# Fitting a minibinder to a bacterial DUF3883 domain

The site on this bacterial DUF3883 domain-containing protein posed a mixed chemical problem. A helix studded with aromatic, aliphatic and charged side chains lay beside a lysine-rich strand and loop. A binder had to cover the greasy patches without leaving buried charges or backbone polar groups unpaired. All structures and binding outcomes described here were computed, not measured.

Target sequence: MGELGEELVLNYEKWRLDQAGKSSLAERVEWISKVQGDGAGFDILSRNANGTDRYIEVKTTKLGELTPIYITRNELSFSQAKAEQYHVYRVFQFATKPKLFTKCGSLDRIGRLEAVEWVGRW

Starting 92-residue minibinder: MDPDDWDDIFLSFEPSDDEDTFDFEFVVYDADGRAPFRFRATVNDDGELSDVEFHDLSGALSLFSSSDLSDRRTRRFKELIKSVFRAIRAAL

Computed backbone of the complex, before any changes:
């Protein structure tokens, strides 16, 4: 399901840029999480219409709009480093009537974070 | 009008009168709540489109028809539709 949500966003971004007359930018949209794995801290490298990078994290659920997202330390750190270009694309109701909304900013700014997992060391 | 400001998308597949087909709708909303792009079609089990109609509600690249579905600009839109269709079928 997560991979299918990423594919939806990938194709949407290519279409979005093409609709703006930015075919060359649309061609440069990349599925980073598939090509490079999850280490980059985001899933899709897209572009704003002015050509600057748009870093997209895709969070997919078959549930409703208010369903929490789960984030990693790597995703949080990247979002803080690239806050003005970092976007969360929230795909929800995915198995029925998919909807998408977007948020721009670091993960700690666009939402409220709660710790749910700890790494213990001695 | 600026696609960077498109922030809500609605997609749906609804069973049509024909058991083997679905009514597909795709709407984009801008920050002002207007719908600059709306597309409707019938989709079969293979993802093929028929009865295509669109509503040009914006000044963007908005002029396409059923005949335009074969041109290069509509290829990305077909890939978008296919990805949604695959996702919904996988969930069923």
């Amino acid at each position: 399901m997560g991979e299918l949500g990423e594919e939806l966003v990938l194709n949407y971004e290519k279409w979005r840029l093409d609709q703006a007359g930015k075919s060359s930018l649309a061609e440069r949209v990349e599925w980073i999480s598939k090509v490079q794995g999850d280490g980059a801290g985001f899933d899709i490298l897209s572009r704003n219409a002015n050509g600057t990078d748009r870093y997209i994290e895709v969070k997919t659920t078959k549930l409703g709009e208010l369903t929490p997202i789960y984030i990693t330390r790597n995703e949080l750190s990247f979002s803080q480093a690239k806050a003005e270009q970092y976007h969360v694309y929230r795909v929800f109701q995915f198995a029925t009537k998919p909807k998408l909304f977007t948020k721009c900013g670091s993960l700690d700014r666009i939402g409220r974070l709660e710790a749910v997992e700890w790494v213990g060391r001695w | 009008m600026d696609p960077d400001d498109w922030d809500d998308i609605f997609l749906s597949f609804e069973p049509s009168d024909d058991e083997d087909t679905f009514d597909f709708e795709f709407v984009v909303y801008d920050a002002d709540g207007r719908a600059p792009f709306r597309f409707r079609a019938t989709v079969n089990d293979d993802g093929e489109l028929s009865d295509v109609e669109f509503h040009d509600l914006s000044g963007a690249l908005s002029l396409f028809s059923s005949s335009d579905l074969s041109d290069r600009r509509t290829r990305r839109f077909k890939e978008l539709i296919k990805s949604v269709f695959r996702a919904i079928r996988a969930a069923l």

Each candidate was made from the reference, the best design up to that point, and compared with it. All changes were in the binder.

## Candidate 1: I9V/F26A

I9V/F26A was predicted to be damaging. Binder I9, in strand 1, had packed against target Y12 and L100, while F26, in strand 2, had covered target Y12 and W15. Shrinking both probably left this hydrophobic patch underfilled. No reliable pose emerged, and the starting design remained the reference.

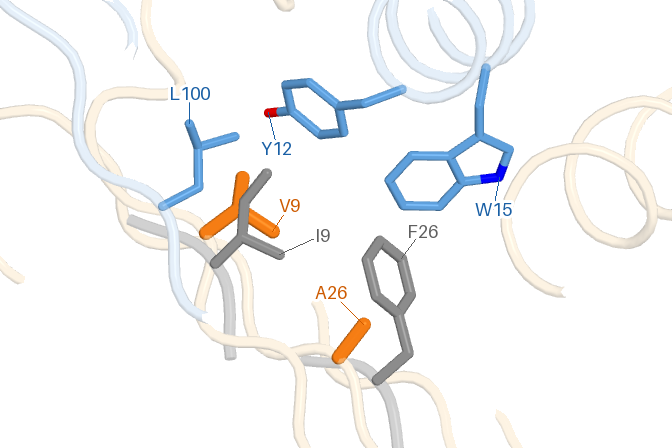
I9V/F26A with target Y12, W15 and L100, showing old side chains in gray, new ones in orange and target residues in blue. Each close-up shows one of several predicted models, with close polar atoms joined by dashes; the text follows the consensus of the predictions, so the two can differ.

## Candidate 2: R76N

R76N was predicted to be tolerated, with no gain, and was not kept. In binder helix 1, arginine had formed a salt bridge with target D18 but sat near the like-charged K14. Asparagine hydrogen-bonded to D18 and gave up packing against target W15 and A26. Relief of repulsion may have offset the losses.

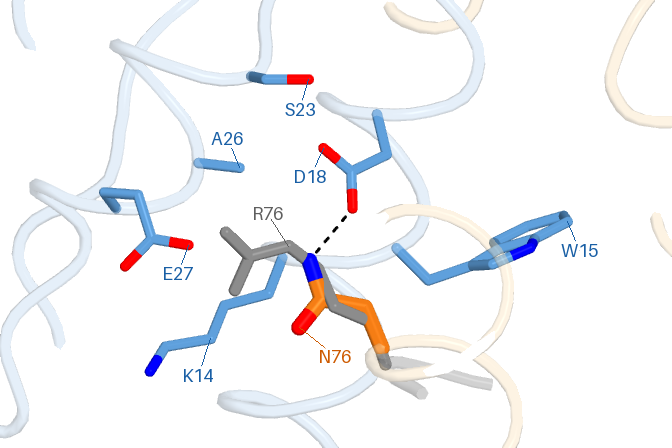
R76N with target K14, W15, D18, S23, A26 and E27.

## Candidate 3: D7V

The D7V candidate was expected to be a weaker binder and was dropped. Binder D7, in strand 1, had only grazed target L100, F101 and T102. The variant could not be placed with confidence, and those faint contacts did not explain why.

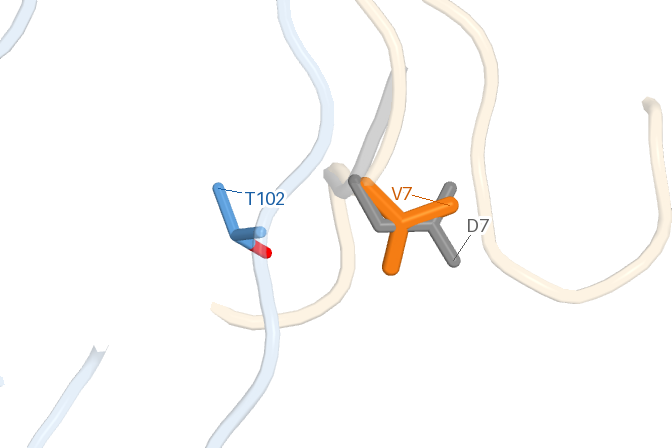
D7V beside target T102.

## Candidate 4: V28I/E79Y

With V28I/E79Y, the design was predicted to bind worse, so the reference stood. Binder V28, in strand 2, had rested on target W15, while E79, in helix 1, had scarcely reached target N11. Either larger side chain might have disturbed the fit, but no dependable pose was available to tell.

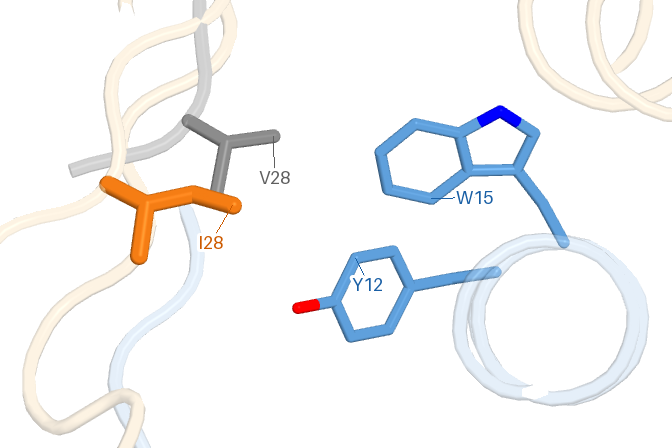
V28I with target Y12 and W15.

## Candidate 5: F37N/S83D/I88K

F37N/S83D/I88K was predicted to be severely damaging and was discarded without a credible pose. Binder F37, in strand 3, had contacted target W15, and helix residues S83 and I88 had met target E7 and P98, respectively. Aspartate beside a glutamate and lysine against a nonpolar proline were both plausible liabilities, though no change was isolated.

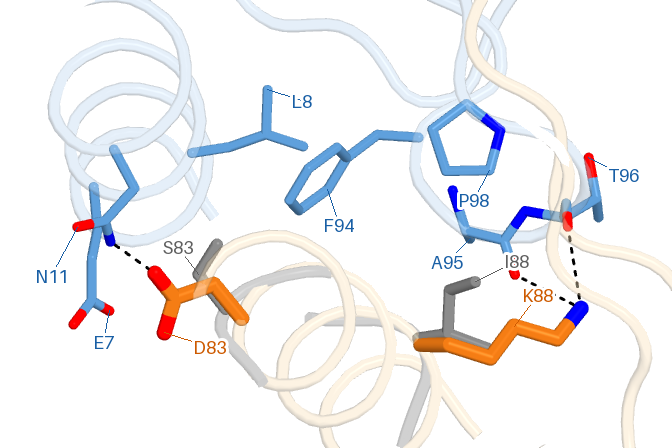
S83D and I88K with target residues including E7, N11, F94 and P98.

## Candidate 6: L11F

L11F was predicted to be advantageous and became the reference. Binder L11, in strand 1, had packed on target P98 and hydrogen-bonded to its backbone. Phenylalanine preserved both interactions and also reached target L8, suggesting that the ring filled spare hydrophobic space. Elsewhere, binder R72 and the backbone of P3 gained hydrogen bonds to target S23 and R16, respectively.

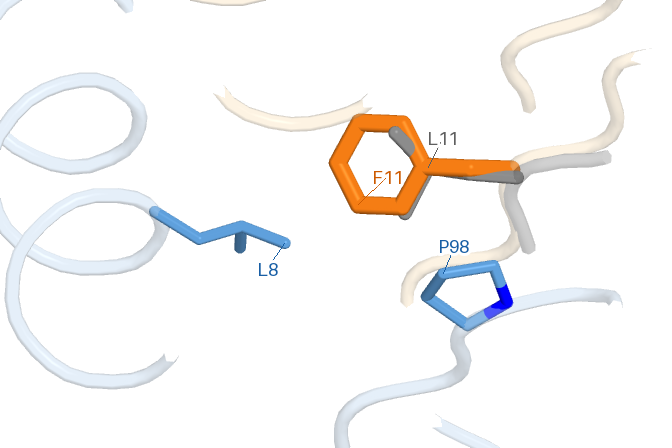
L11F with target L8 and P98.

## Candidate 7: R73K

Predicted binding was essentially unchanged by R73K, which was not adopted. Lysine in binder helix 1 lay against target D18 as arginine had, retaining the positive charge. The bond from binder R72 to target S23 disappeared at no evident cost.

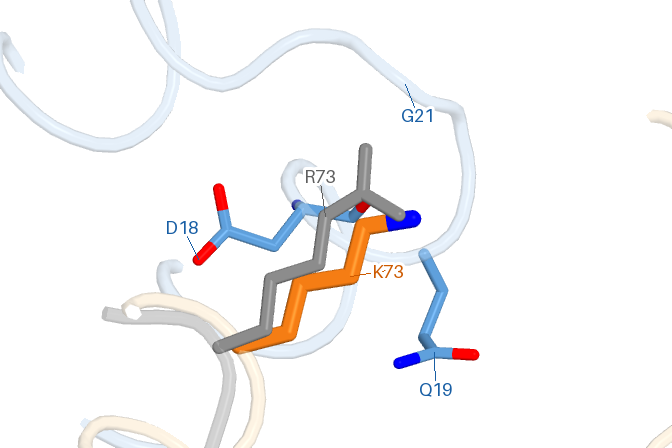
R73K with target D18, Q19 and G21.

## Candidate 8: F11Y/S12D

F11Y/S12D was expected to make a weaker binder and was set aside. Binder F11 had nestled against target L8 and P98, whereas S12 had only brushed target K97. Tyrosine may have pushed a hydroxyl into nonpolar surroundings, but the pose was uncertain and the aspartate could also have contributed.

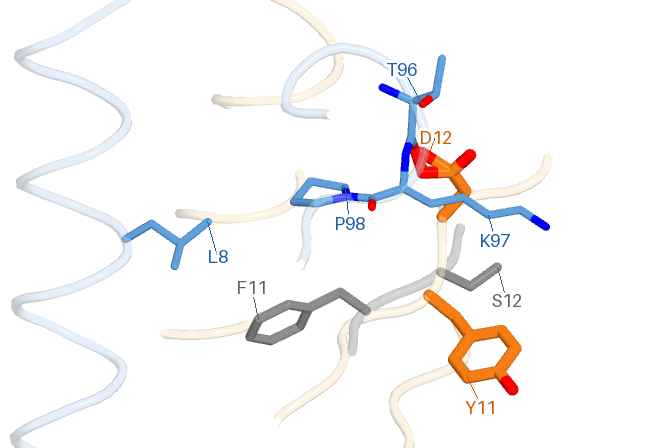
F11Y/S12D with target L8, T96, K97 and P98.

## Candidate 9: D7S/L80F/I88T

The D7S/L80F/I88T candidate was predicted to bind worse and was not retained. Binder S7 kept the backbone hydrogen bond to target T102 that D7 now made. In the binder helix, F80 gained target L8 but lost W15, and T88 barely reached target P98, where isoleucine had packed. Binder V28 also left W15. These losses may have outweighed new packing by binder F11 and S12.

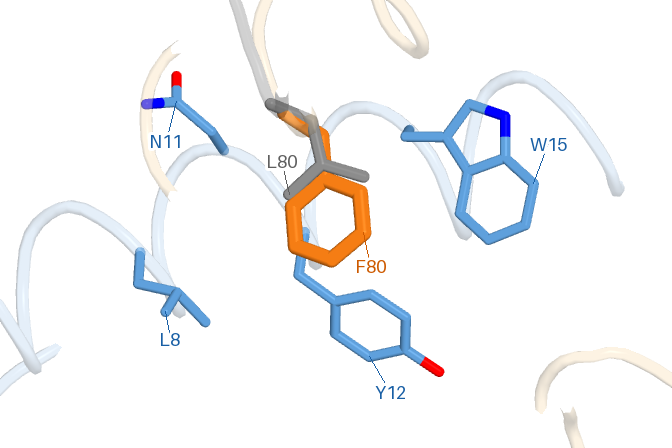
L80F with target L8, N11, Y12 and W15.

## Candidate 10: F11Y/V28I

F11Y/V28I was predicted to bind far worse, leaving the reference in place. The changes enlarged binder side chains that had fitted against target L8 and P98 at position 11 and target W15 at position 28. Crowding at both patches was possible, though no trustworthy pose could confirm it.

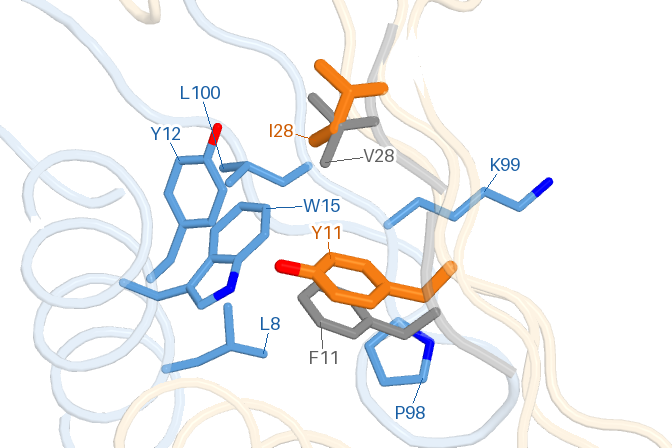
F11Y/V28I with target L8, Y12, W15, P98, K99 and L100.

## Candidate 11: V28I

On its own, V28I was predicted to be damaging and was rejected. Isoleucine still packed on target W15, but the backbone of binder P3 lost its bond to target R16, while binder S83 gained contact with target N11. The extra carbon may have shifted a snug fit. The larger penalty in candidate 10 implied that F11Y had added harm of its own.

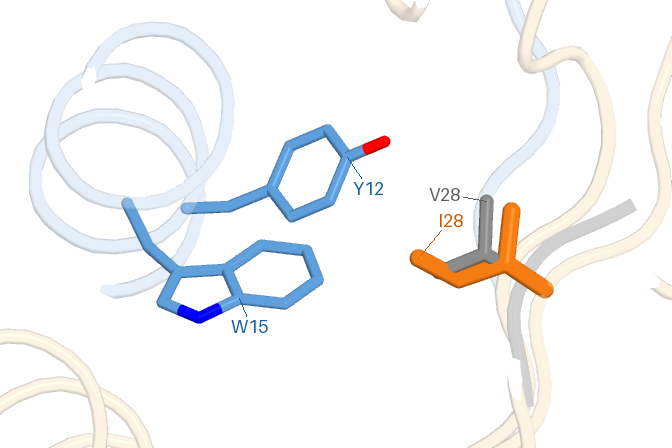
V28I beside target Y12 and W15.

## Candidate 12: F37G/F64Y/F77I

F37G/F64Y/F77I was predicted to be tolerated, but did not displace the reference. Glycine removed the packing of binder F37 on target W15 and Q19. In possible compensation, Y64 in a binder loop made a new hydrogen bond to Q19, and binder F54 came against W15. Helix residue I77 still touched W15 as phenylalanine had. The ring at binder position 37 was evidently dispensable in this combination.

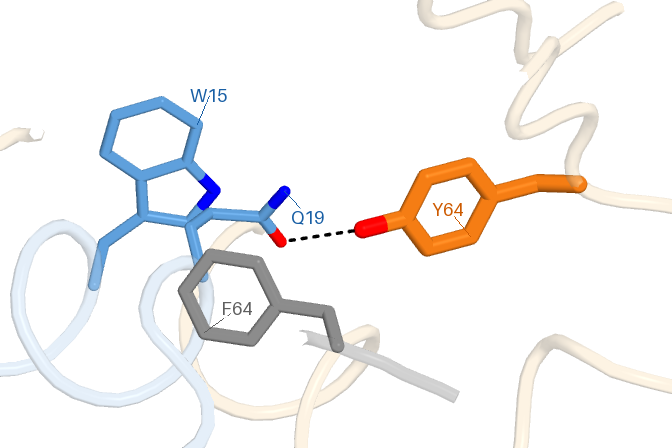
F64Y with target W15 and Q19, the old binder laid onto the new pose.

## Candidate 13: D4A/I9F/A91F

A weaker binder was expected from D4A/I9F/A91F, and it was abandoned. Alanine could not reproduce the salt bridges from binder loop residue D4 to target R16 and R54. The new rings might also have crowded target Y12 and L100 at position 9, or target A95 at helix position 91. With no settled pose, the causes stayed unresolved.

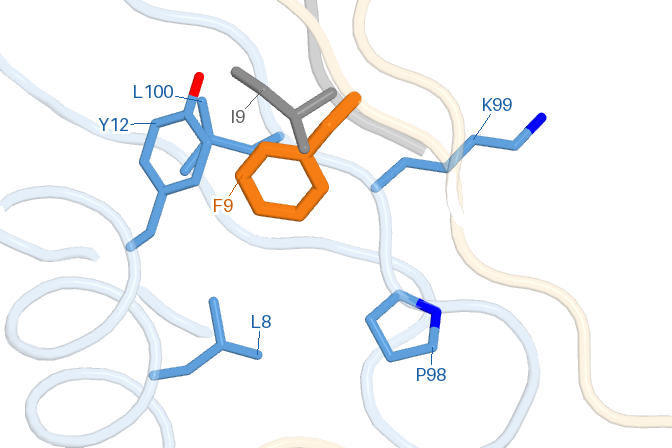
I9F with target L8, Y12, P98, K99 and L100.

## Candidate 14: D4P/F26S

D4P/F26S was predicted to be highly damaging and went no further. Proline lacked both the charge and the side-chain hydrogen bonding that binder D4 had offered target R16, R54 and A49. Serine removed the F26 ring from target Y12 and W15. Either loss might explain why no convincing pose was found.

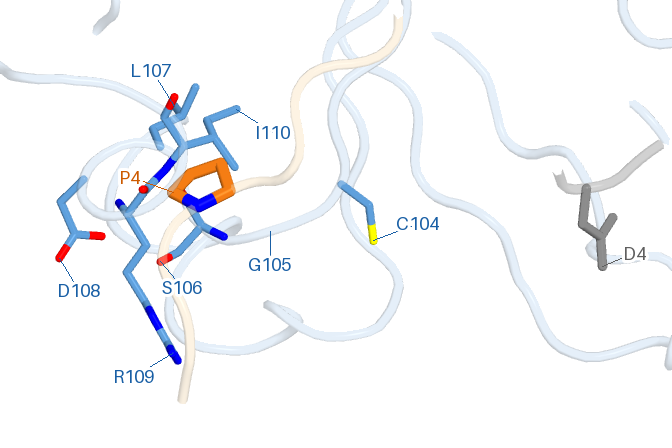
D4P with target residues C104 to I110, the variant laid onto the earlier design's pose.

## Candidate 15: D7R/A87L

D7R/A87L was expected to be a stronger binder and took over as the reference. Binder R7 kept the backbone bond to target T102. In helix 1, leucine extended alanine's contact with target F94 to include L4, and binder A91 also met F94. Fuller hydrophobic packing was a plausible explanation, although the changes were not tested separately.

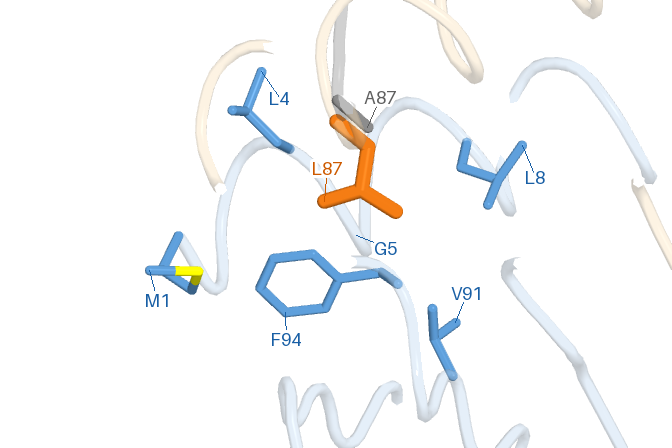
A87L with target M1, L4, G5, L8, V91 and F94.

## Candidate 16: R7L/L92I

R7L/L92I was predicted to bind about as well as the reference and was not carried forward. Binder L7 held the same backbone bond to target T102, an interaction that required no particular side chain. At the binder's C terminus, I92 lost only a marginal contact with target A95.

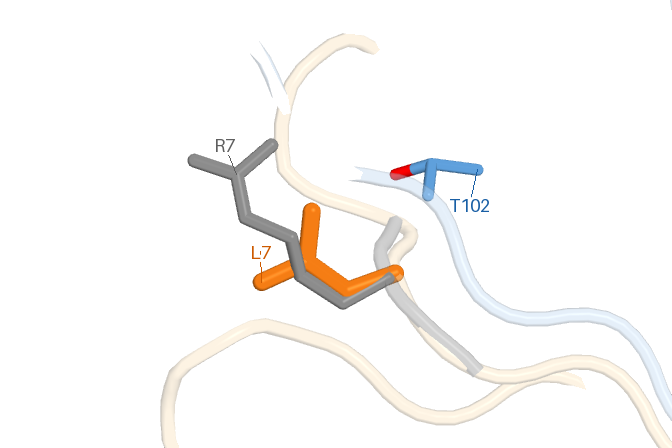
R7L next to target T102.

## Candidate 17: W6D/F10D

The W6D/F10D candidate was predicted to bind better and became the new reference. Binder loop residue W6 had lain against target W15, R16 and Q19. Aspartate instead contacted target T102 and K103 and hydrogen-bonded to the C104 backbone. In strand 1, D10 replaced phenylalanine's packing on target K99 with a salt bridge. Acidic side chains appeared to suit this lysine-rich strand, though their separate contributions were unknown.

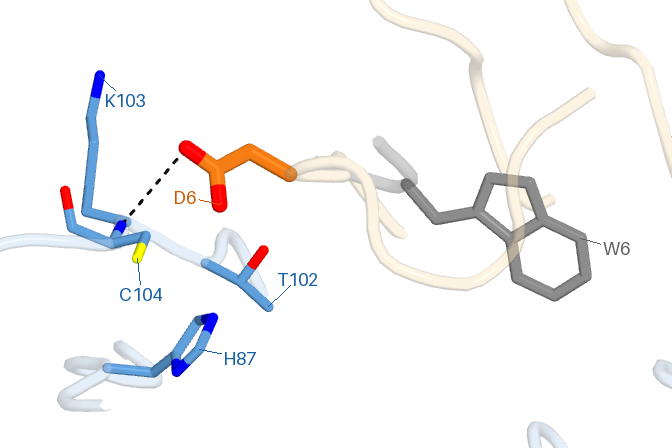
W6D with target H87, T102, K103 and C104, the old binder laid onto the new pose.

## Candidate 18: I9V

I9V alone was predicted to be tolerated, and the reference stayed. Valine preserved the packing on target Y12 and L100 and the backbone bond to L100. This pointed toward F26A as the problem in candidate 1, although the surrounding sequence had since changed.

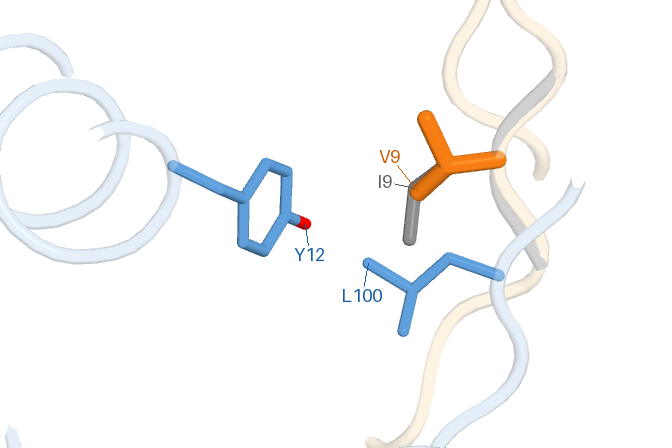
I9V with target Y12 and L100.

## Candidate 19: M1F/R7V/R73E

M1F/R7V/R73E was predicted to be advantageous and was kept. Binder position 1 made no persistent target contact before or after, V7 retained the backbone bonds to target T102, and E73 gave up arginine's hydrogen bond to target Q19. The benefit may have been indirect: binder D6 gained a hydrogen bond to T102, F54 packed on target W15, and R72 traded packing on target S23 for a bond to its backbone. Valine at position 7 had been unfavorable in candidate 3, so context apparently mattered.

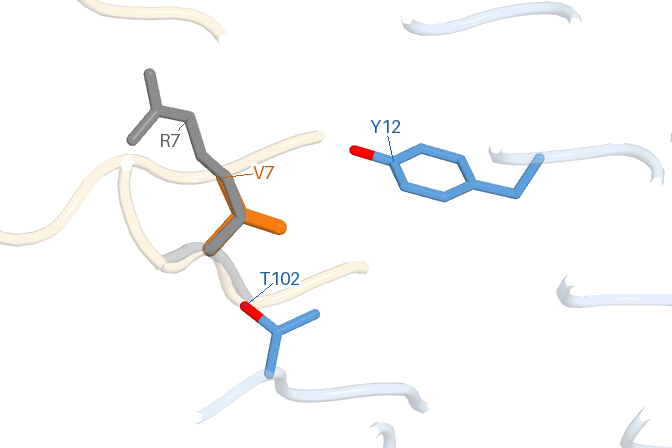
R7V with target Y12 and T102.

## The final design

Candidate 19 was the best overall. It carried M1F/W6D/D7V/F10D/L11F/R73E/A87L, had a confidently modelled interface and was predicted to bind far better than the starting design.

Final sequence: FDPDDDVDIDFSFEPSDDEDTFDFEFVVYDADGRAPFRFRATVNDDGELSDVEFHDLSGALSLFSSSDLSDRETRRFKELIKSVFRLIRAAL

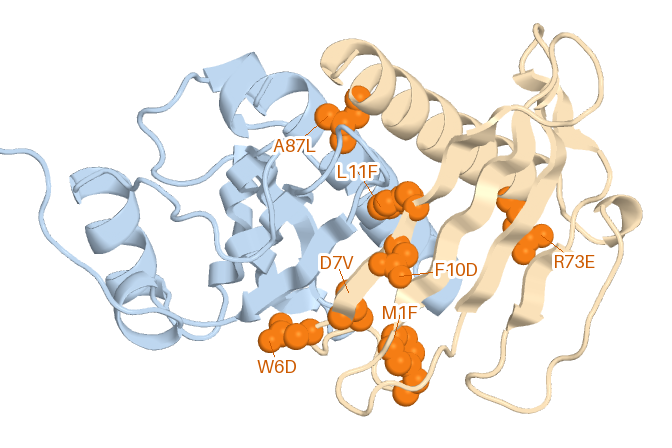
The whole final complex, with the target in pale blue, the binder in pale orange and side chains differing from the start as orange spheres.

## What this target wants from a binder

The predictions favored a binder strand paired with the target backbone, from positions 7, 9 and 11 to target T102, L100 and P98. Position 9 accepted isoleucine or valine, and position 11 did best with phenylalanine. Binder F26, V28 and L80 covered the target's aromatic Y12/W15 patch, while L87, I88 and A91 met the nonpolar surface formed by target L4, F94, A95 and P98.

Around this core, the favored designs paired charges. Binder D4, D10 and E14 met target R16, K99 and K97, respectively, and D6 hydrogen-bonded near the end of the target strand. Binder arginines 72 and 76 faced target D18 and E27, although R76 was replaceable, and R86 paired with target E7.

The predictions argued most directly against enlarging binder V28 to isoleucine. On evidence from combined changes, they also discouraged tyrosine at position 11, shrinking F26, removing the D4 carboxylate and making position 88 polar.